# Study Guide: Fitting a Minibinder to Bacterial FabZ

The target is FabZ, a bacterial 3-hydroxyacyl-[acyl-carrier-protein] dehydratase that works in fatty acid synthesis. The binder is a 75-residue minibinder. Every verdict on binding below is a prediction drawn from a modelled interface, and the structures are computed too; nothing here was measured.

Target sequence: MRFLLIDRITEWEPGKRASAIKNVALSEDFFDDHFPLKPIMPAVLILEGMAQLSGLLIEEGVRKESGRNVKALMSIIEKAKFRRPVYPGDKLVYSAAVESVNELGGRANVKAHVDEDLITECAFVFTFHEIDNAHLELRRAEILSLWLKGYHSHGAE

Starting binder sequence: GRTYYFRVKAKDPDGNIFVYDVTVIVEDDDDDDGYTLRIVIPPPGEADDFDDDDEVPDEEDLNSAILAFINLKIQ

The predicted pose of the binder on its target:
């Protein structure tokens, strides 16, 4: 499963805002060569987690508001400044807020924190492509269901 | 700073291959606190690809496939 960069969603308001976490483990494959004796999470993989959350947030907002089934494809990641490394044992907290959506695309502002430290902050610009593949729809719903499993189940678990 | 140009091939679940000309700009920040990435991914262009290998991964999420490819190239 490719969505190993989000463990669960912790706030979810489709089309508006969302938060999620990733617990960074030393056992992650991306530490094998990055770097020997000094494991550091690659910056682009942090961006991948941010894109997964914000893309899904926009896609579900569009579906809820208009019934359109779209895939939000990245077009621009604007000036993602990386302020400090992310290490094994860190808990990444992603926060995404939708800035704008129109018929052709959407824009979200996304932040990543560890222990109140801002790791990076940037804007993602997405272009919409209509989905006419029922298997993609089902897979997206399954992944979202997995990430939301703990969101509203705090007292029930 | 450095600018990287990649041609990224990604396959959707239907087997269609998309070719993206991705620009990655890496800037060392004049402040003492890090570096900056900017990534531009235009819409897929015409596929005049002179296919020289078949190692296009079958990816469920094109955004993730593009970023994973970039990660492998800039480390």
């Amino acid at each position: 499963m490719r969505f190993l960069l989000i463990d669960r969603i912790t706030e979810w308001e489709p089309g508006k805002r969302a938060s999620a976490i990733k617990n960074v483990a030393l056992s992650e494959d991306f530490f094998d060569d990055h770097f020997p004796l000094k494991p550091i999470m690659p910056a682009v993989l942090i961006l991948e987690g941010m894109a997964q959350l914000s893309g899904l947030l926009i896609e579900e907002g569009v579906r809820k508001e208009s019934g359109r089934n779209v895939k939000a494809l990245m077009s621009i990641i604007e000036k993602a400044k990386f302020r400090r490394p992310v290490y094994p044992g860190d808990k990444l907290v992603y926060s995404a807020a939708v800035e704008s959506v129109n018929e052709l695309g959407g824009r979200a502002n996304v932040k990543a924190h560890v222990d109140e430290d801002l790791i990076t902050e940037c804007a993602f610009v997405f272009t919409f492509h209509e989905i006419d593949n029922a298997h993609l729809e089902l897979r997206r719903a399954e992944i979202l269901s997995l990430w939301l499993k703990g969101y509203h189940s705090h007292g029930a678990e | 700073g450095r600018t990287y140009y990649f041609r990224v091939k990604a396959k959707d679940p239907d087997g269609n291959i998309f070719v993206y000309d991705v620009t990655v700009i890496v800037e060392d920040d004049d402040d003492d606190d890090g570096y900056t990435l900017r990534i531009v991914i235009p819409p897929p262009g015409e596929a005049d690809d002179f296919d020289d290998d078949d190692e296009v991964p079958d990816e469920e999420d094109l955004n993730s496939a593009i970023l994973a490819f970039i990660n492998l190239k800039i480390q």

In the starting model, the binder meets the target in three ways. Its third strand (Y35 to I41) runs alongside a target strand, with backbone hydrogen bonds from Y35, L37, I39 and I41 to the target's F82, A80, I77 and S75. Its helix lays L62, N63, L67, I70 and N71 against target residues that include V44, L73 and M74, while S64 hydrogen-bonds to the target's E48 and Q52. Its loops are rich in acids, and several of these pair with basic target residues: D29 and D31 with K81, D33 with R83, E59 with R2, E60 with R139 and D61 with K71.

Each round below makes two substitutions in the template, the best design so far. Try to predict the outcome before reading the result.

Round 1. The template is the starting design. Two loop residues change: P to E at position 13, and E to I at position 59, just before the helix. What happens to the modelled interface?
Result: It improves greatly, and both substitutions are carried forward. E59 had a salt bridge with the target's R2; I59 instead packs on L73 and H129. P13 had packed on L136, whereas E13 sits near D132, a like charge that looks unhelpful by itself. Salt bridges from D31 and D61 also disappear. A plausible reading is that nonpolar I59 suits the surface beside L73, but the pair was tested only together.

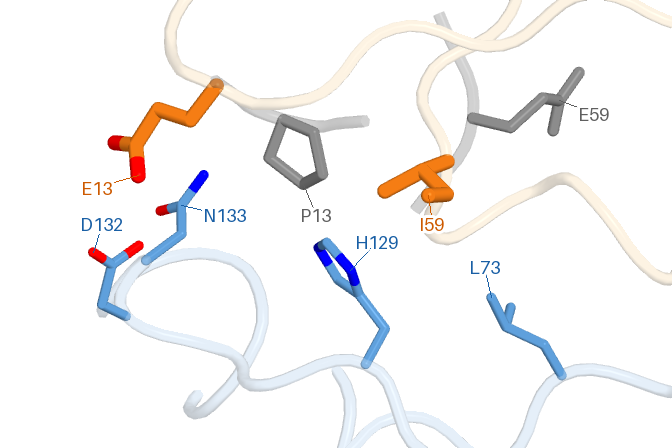
Close-up of P13E and E59I, with the old side chains in gray, the new ones in orange and the target's L73, H129, D132 and N133 in blue. In every panel, a dashed line is a polar contact in that particular model; a bond that most other predictions lack is treated as absent in the text.

Round 2. R becomes W at position 38 on the third strand, and N becomes Y at position 63 on the helix. Does the template gain or lose?
Result: The double variant underperforms by a wide margin in silico, so the template stays. In the template, N63 hydrogen-bonds through its side chain to the backbone of the target's A72 and M74 and packs on L73 and M74, while R38 only grazes I77, E78 and K79. With W38 and Y63, the model finds no placement it can trust, so there are no new contacts to interpret. Both newcomers are bulky aromatics, and their size may be the problem, though the round cannot say which one matters more.

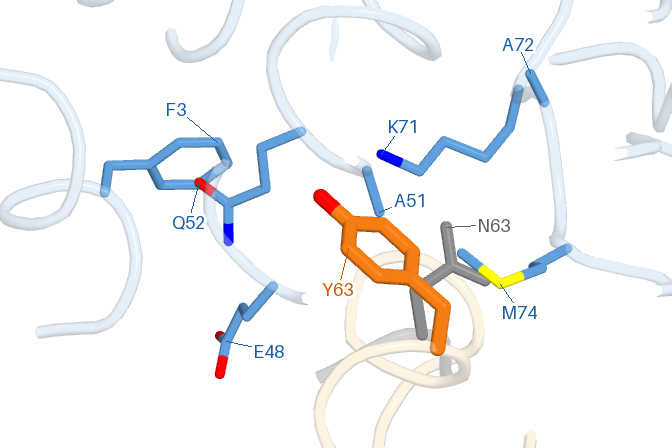
Close-up of N63Y, with the target's F3, E48, A51, Q52, K71, A72 and M74.

Round 3. D becomes F at position 33, in the loop before the third strand, and I becomes F at position 66 on the helix. Is predicted affinity higher or lower?
Result: Lower, and the template is kept. F33 packs on the target's R83, R84 and P85, where D33 had made only slight contact with F82. F66 still packs on M74, as I66 did. More contact does not bring a better prediction here, perhaps because an acid suits the neighbourhood of two arginines better than a neutral ring does.

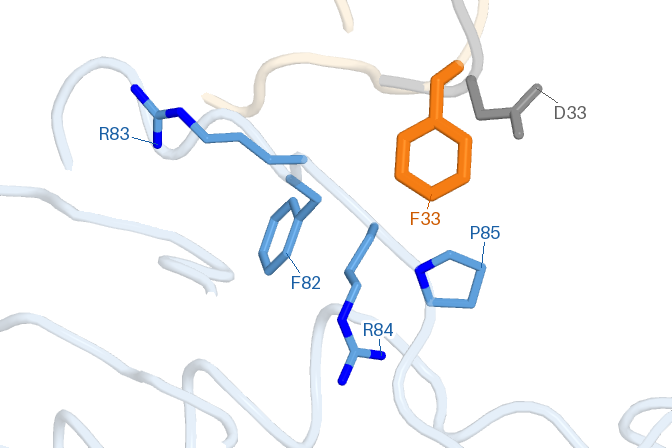
Close-up of D33F, with the target's F82, R83, R84 and P85.

Round 4. Two loop positions change: D to L at 29, and Q to V at 75, the last residue of the chain. How does the template respond?
Result: The modelled interface deteriorates, and neither substitution is kept. Q75 had hydrogen-bonded to the target's H34 and packed on it; V75 merely brushes V44. D29 had no lasting contact, and L29 now packs on K79. The binder also shifts, and Y35 trades its backbone pairing with F82 for one with K79. Loss of the polar partner for H34 may contribute, since valine cannot form that side-chain hydrogen bond.

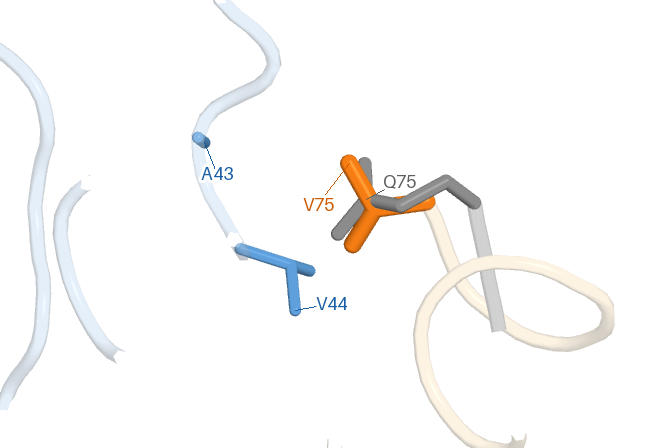
Close-up of Q75V, with the target's A43 and V44.

Round 5. Two conservative swaps are made: E to D at position 13 in the loop, and L to I at position 67 on the helix. Does so little change matter?
Result: It does, as the variant underperforms the template in silico and is set aside. Yet I67 packs on the same target residues as L67 did, namely V44, E48 and M74. D13 even hydrogen-bonds to N133, a contact E13 lacks in this template. The listed contacts therefore do not explain the decline.

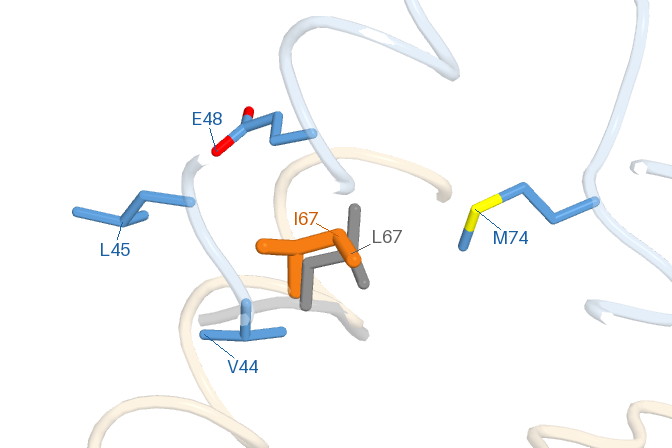
Close-up of L67I, with the target's V44, L45, E48 and M74.

Round 6. E becomes S at position 13, and N becomes L at position 71, near the end of the helix. What is the effect on predicted affinity?
Result: It is much lower, and the template stands. S13 has only faint contact with the target's D132 and N133. L71 packs on P42 and V44, where N71 had packed on V44 alone. Removing the acid near D132 brings no visible benefit, and neither does the extra greasy contact at 71. The contacts do not account for so large a drop.

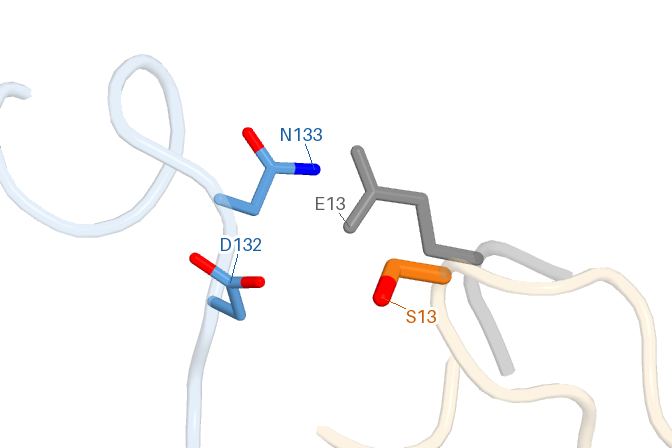
Close-up of E13S, with the target's D132 and N133.

Round 7. Two strand tyrosines are replaced: Y to N at position 20 on the second strand, and Y to G at position 35 on the third. Can the interface do without them?
Result: Not in this model; the interface deteriorates severely, and the template is unchanged. Y35 had packed on the target's A43 and F82 while its backbone paired with F82. Y20 had only light contact with L73. The variant has no dependable pose. Glycine has no side chain to fill the space beside A43 and F82, which is a likely part of the trouble, although Y20N may share the blame.

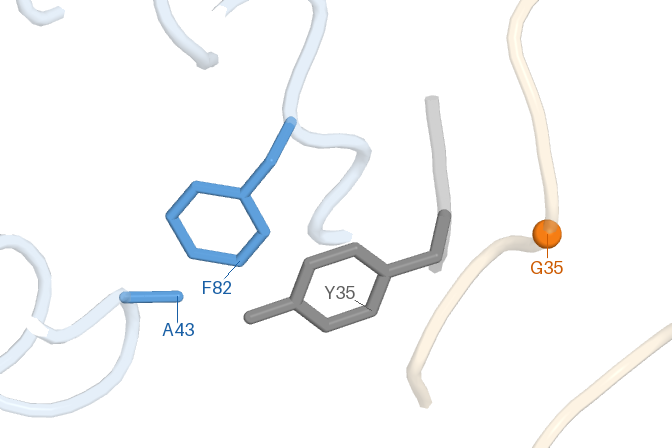
Close-up of Y35G, with the target's A43 and F82.

Round 8. N becomes K at position 16 on the second strand, and D becomes G at position 29 in a loop. Is either change felt at the interface?
Result: Predicted affinity is lower, and the template is retained. None of the four residues, old or new, keeps a steady contact with the target. Elsewhere, Q75 loses its hydrogen bond to H34, while E60 gains packing on R139. The direct contacts leave the result largely unexplained, though both substitutions make the binder less acidic, which may matter against a target surface with several lysines and arginines.

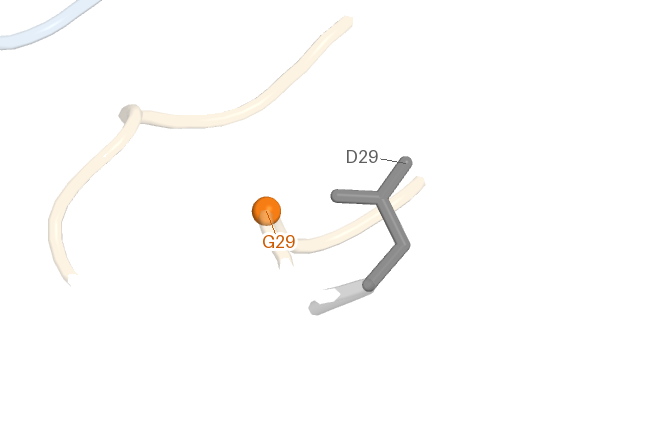
Close-up of D29G, where no target residue is close enough to be drawn.

Round 9. Two third-strand residues change: Y to F at position 35, and R to S at position 38. Better or worse than the template?
Result: Better; the variant outperforms the template in silico, and F35 and S38 are carried forward. F35 keeps the packing on A43 and F82 and the backbone pairing with F82, so those contacts do not need the tyrosine hydroxyl. R38 had only skimmed I77, E78 and K79, whereas the S38 side chain hydrogen-bonds to the backbone of K79. Taking a positive charge away from the neighbourhood of a lysine may help, but the two changes were not separated.

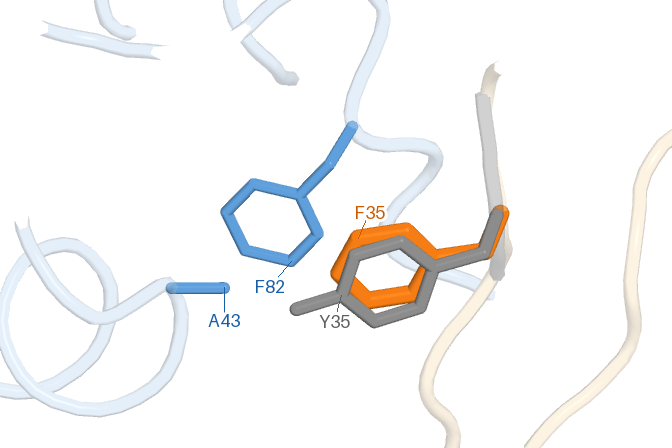
Close-up of Y35F, with the target's A43 and F82.

Round 10. G becomes Q at position 34, just before the third strand, and A becomes Q at position 68 on the helix. Do two longer polar side chains help?
Result: The modelled interface is essentially unchanged, and the template is kept. Q34 hydrogen-bonds to the target's K81 and packs on K81 and R83, and Q68 packs on F3. Against that, D32 loses its salt bridge with K81. One polar partner for the lysine may simply be replacing another.

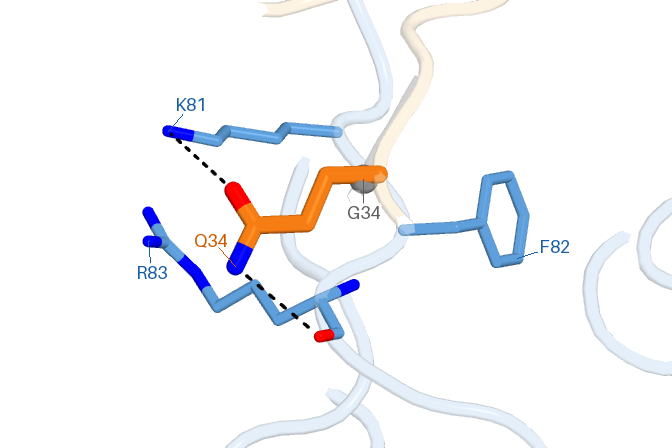
Close-up of G34Q, with the target's K81, F82 and R83.

Round 11. F becomes W at position 35, and V becomes Q at position 40, both on the third strand. Does a larger aromatic change the picture?
Result: Hardly; predicted affinity stays level, and the template remains. W35 holds the same contacts as F35, packing on A43 and F82 and pairing with F82 through the backbone. Q40, like V40, only touches S75 lightly. The patch beside A43 and F82 appears to accept either aromatic ring.

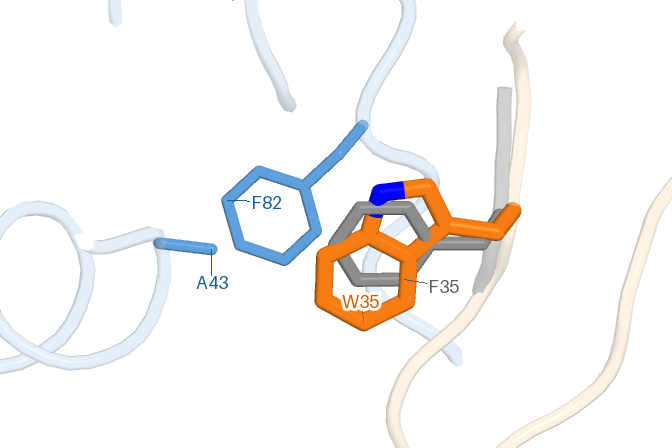
Close-up of F35W, with the target's A43 and F82.

Round 12. S becomes W at position 38, and I becomes Y at position 41, both on the third strand. Will the strand still dock?
Result: The model no longer places the binder reliably, and the variant falls far below the template in silico. S38 had hydrogen-bonded to the backbone of K79. I41 had packed on M74 and S75, with its own backbone bonded to S75. Two large aromatics replace smaller residues, so crowding is a reasonable suspicion, but neither change is isolated.

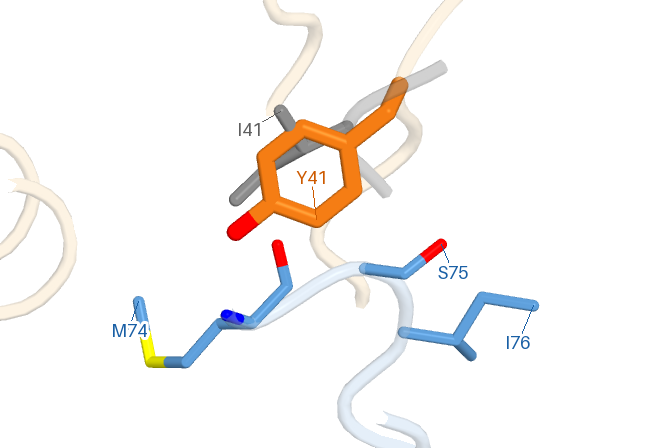
Close-up of I41Y, with the target's M74, S75 and I76.

Round 13. E becomes K at position 13 in the loop, and I becomes E at position 41 on the third strand. Which way does predicted affinity move?
Result: It is lower, and the template holds. K13 packs on the target's D132 and N133, a sensible match of charge with D132. E41, however, loses the packing on M74 and S75 and the backbone bonds to S75, leaving only a light touch on I76. A charged side chain is a poor substitute for isoleucine beside M74, which probably outweighs any gain at 13.

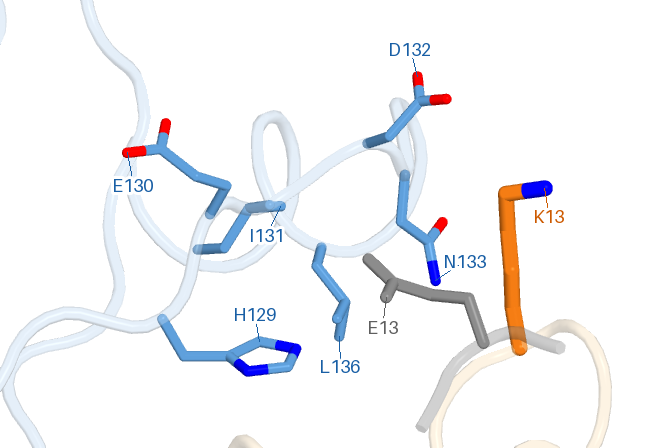
Close-up of E13K, with the target's H129, E130, I131, D132, N133 and L136.

Round 14. I becomes V at position 41 on the third strand, and N becomes I at position 71 on the helix. Is a close relative of isoleucine good enough?
Result: The pair underperforms in silico, and the template is unchanged. V41 still packs on M74 and S75 and keeps the strand pairing, but one further backbone hydrogen bond to S75 is gone. I71 packs on L45 rather than on V44, where N71 had rested. The smaller valine may fill the site less well, though I71 could equally be responsible.

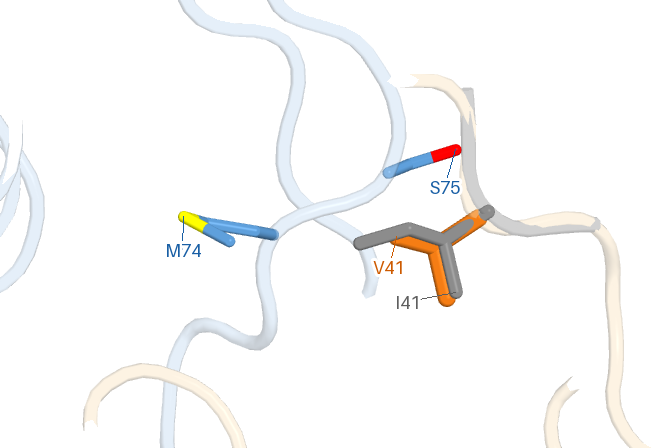
Close-up of I41V, with the target's M74 and S75.

Round 15. Y becomes N at position 20 on the second strand, and S becomes A at position 64 on the helix. How much does a lost hydroxyl cost?
Result: The variant as a whole is predicted to be far weaker, and the template stays. S64 had hydrogen-bonded to the target's E48; A64 cannot, and only grazes F3 and E48. N20 also gives up the light contact that Y20 had with L73. The missing hydrogen bond is a natural suspect, but the cost cannot be assigned to it alone.

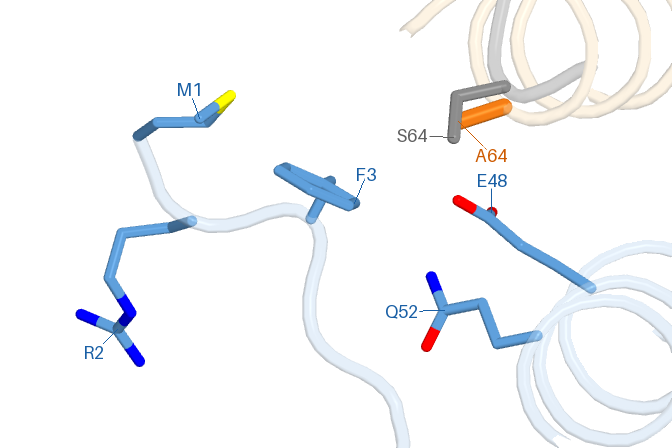
Close-up of S64A, with the target's M1, R2, F3, E48 and Q52.

Round 16. E becomes F at position 13 in the loop, and N becomes D at position 63 on the helix. Can an acid stand in for asparagine?
Result: The modelled interface deteriorates badly, and neither substitution is adopted. D63 still packs on L73 and M74 and hydrogen-bonds to the backbone of M74, but the bond to the backbone of A72 is lost. F13 packs on N133, just as E13 did. Asparagine's neutral amide seems to suit this spot better than a charged carboxylate, with F13 as a possible second cause.

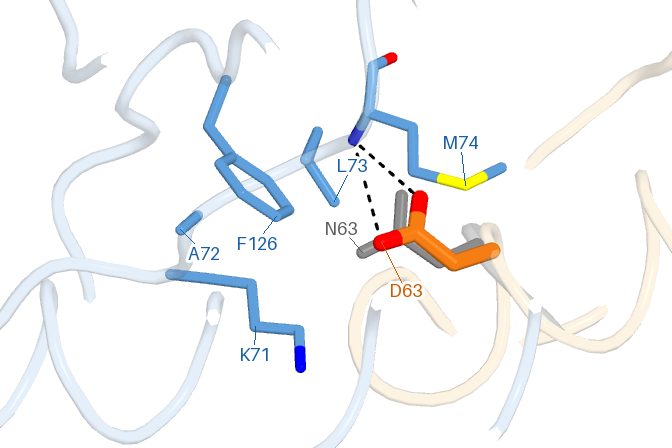
Close-up of N63D, with the target's K71, A72, L73, M74 and F126.

Round 17. V becomes Y at position 40 on the third strand, and E becomes D at position 60, just before the helix. Do these changes strengthen the fit?
Result: Predicted affinity is about even with the template, which is kept. Y40 packs on the target's I76 and hydrogen-bonds to E78, where V40 had barely met S75. D60 keeps the packing on L136 and adds a salt bridge with K71. The new contacts are chemically sound, yet they bring no predicted gain, and the contacts do not show why.

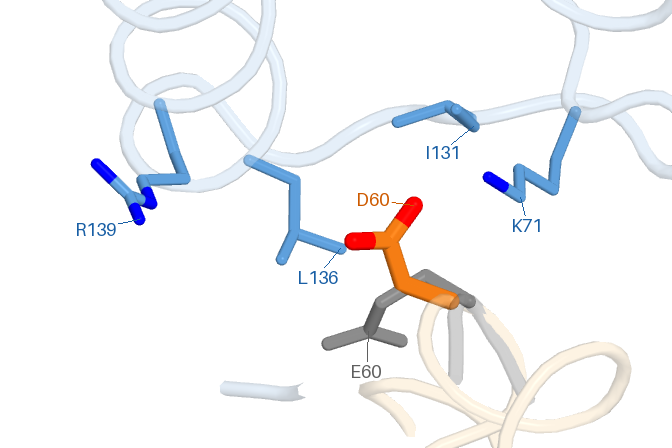
Close-up of E60D, with the target's K71, I131, L136 and R139.

Round 18. G becomes M at position 34, just before the third strand, and L becomes R at position 37 within it. What does the strand make of a charge?
Result: The variant is far worse in silico, and the model cannot settle on a pose. L37 had packed on the target's F82 and paired through its backbone with A80; G34 had only a slight contact with F82. Arginine puts a positive charge where a nonpolar side chain met an aromatic one, a likely source of the failure, though M34 was changed alongside it.

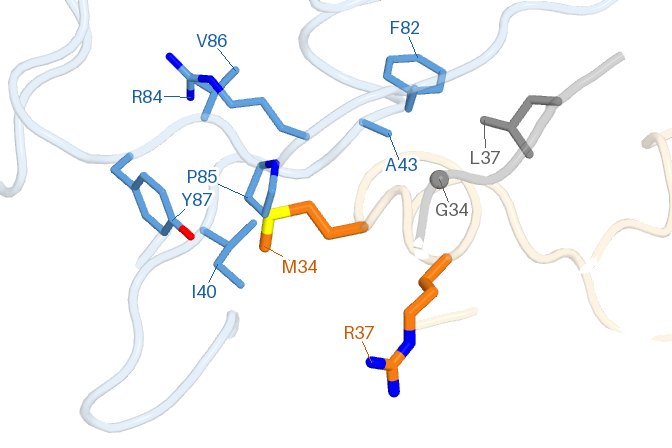
Close-up of L37R and G34M, with the target's I40, A43, F82, R84, P85, V86 and Y87.

Round 19. F becomes W at position 35, and I becomes M at position 41, both on the third strand. Does the template hold its place?
Result: It does, because the variant's predicted affinity is lower. W35 again reproduces the contacts of F35. M41 keeps its backbone bonds to S75 and packs on S75, but no longer on M74; L37 also loses F82, and I70 loses V44. Since W35 was neutral beside Q40 in round 11, suspicion falls on M41, whose flexible chain may fit less well than isoleucine, without settling the matter.

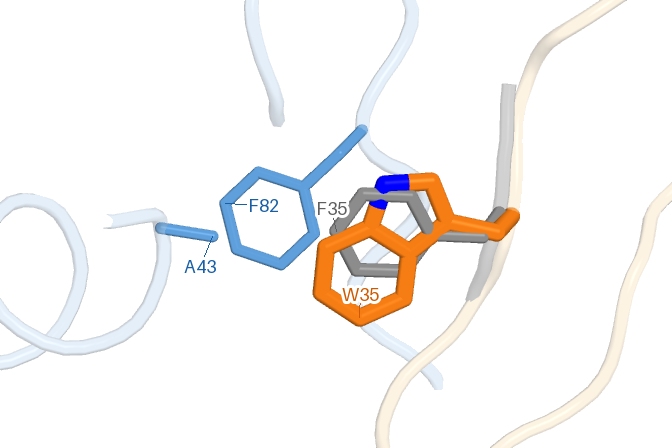
Close-up of F35W, with the target's A43 and F82.

The best design overall is therefore the one from round 9. It carries P13E, Y35F, R38S and E59I, and it is predicted to be far better than the starting design.

Final binder sequence: GRTYYFRVKAKDEDGNIFVYDVTVIVEDDDDDDGFTLSIVIPPPGEADDFDDDDEVPDIEDLNSAILAFINLKIQ

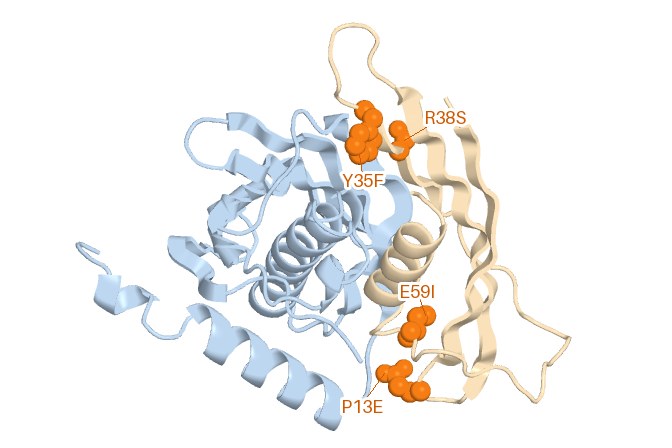
The whole final complex, with the target in pale blue, the binder in pale orange and the side chains that differ from the start as orange spheres.

What does this target want from a binder? The predictions favor a strand paired with the target's S75 to F82 stretch and a helix resting on V44, E48, L73 and M74. On the strand, position 35 calls for an aromatic: F and W keep the same contacts, while G appears only in a failed pair. Position 37 favors leucine against F82, and position 38 favors a small polar residue such as serine; tryptophan there lost the pose twice, each time with a partner change. Position 41 favors isoleucine, since every pair containing V, M, E or Y did worse.

On the helix, N63 and S64 supply side-chain hydrogen bonds, and the variants that replaced them fell far behind. L67 and N71 are also best left alone, though their evidence comes from mixed pairs. In the loops, I59 offers a nonpolar contact for L73 and H129. E13 was never bettered by D, S, K or F, for reasons the contacts leave unclear. Acids near K81 and R83 look worth keeping, as the pairs that removed D29 or D33 scored lower.

Above all, avoid bulky aromatics at 38, 41 and 63, and charge at 37 and 41. Nor should added contacts be taken as proof of progress: positions 34, 40 and 60 gained some without any predicted benefit. Because substitutions came in pairs, each of these lessons is a lead to test singly, and then at the bench.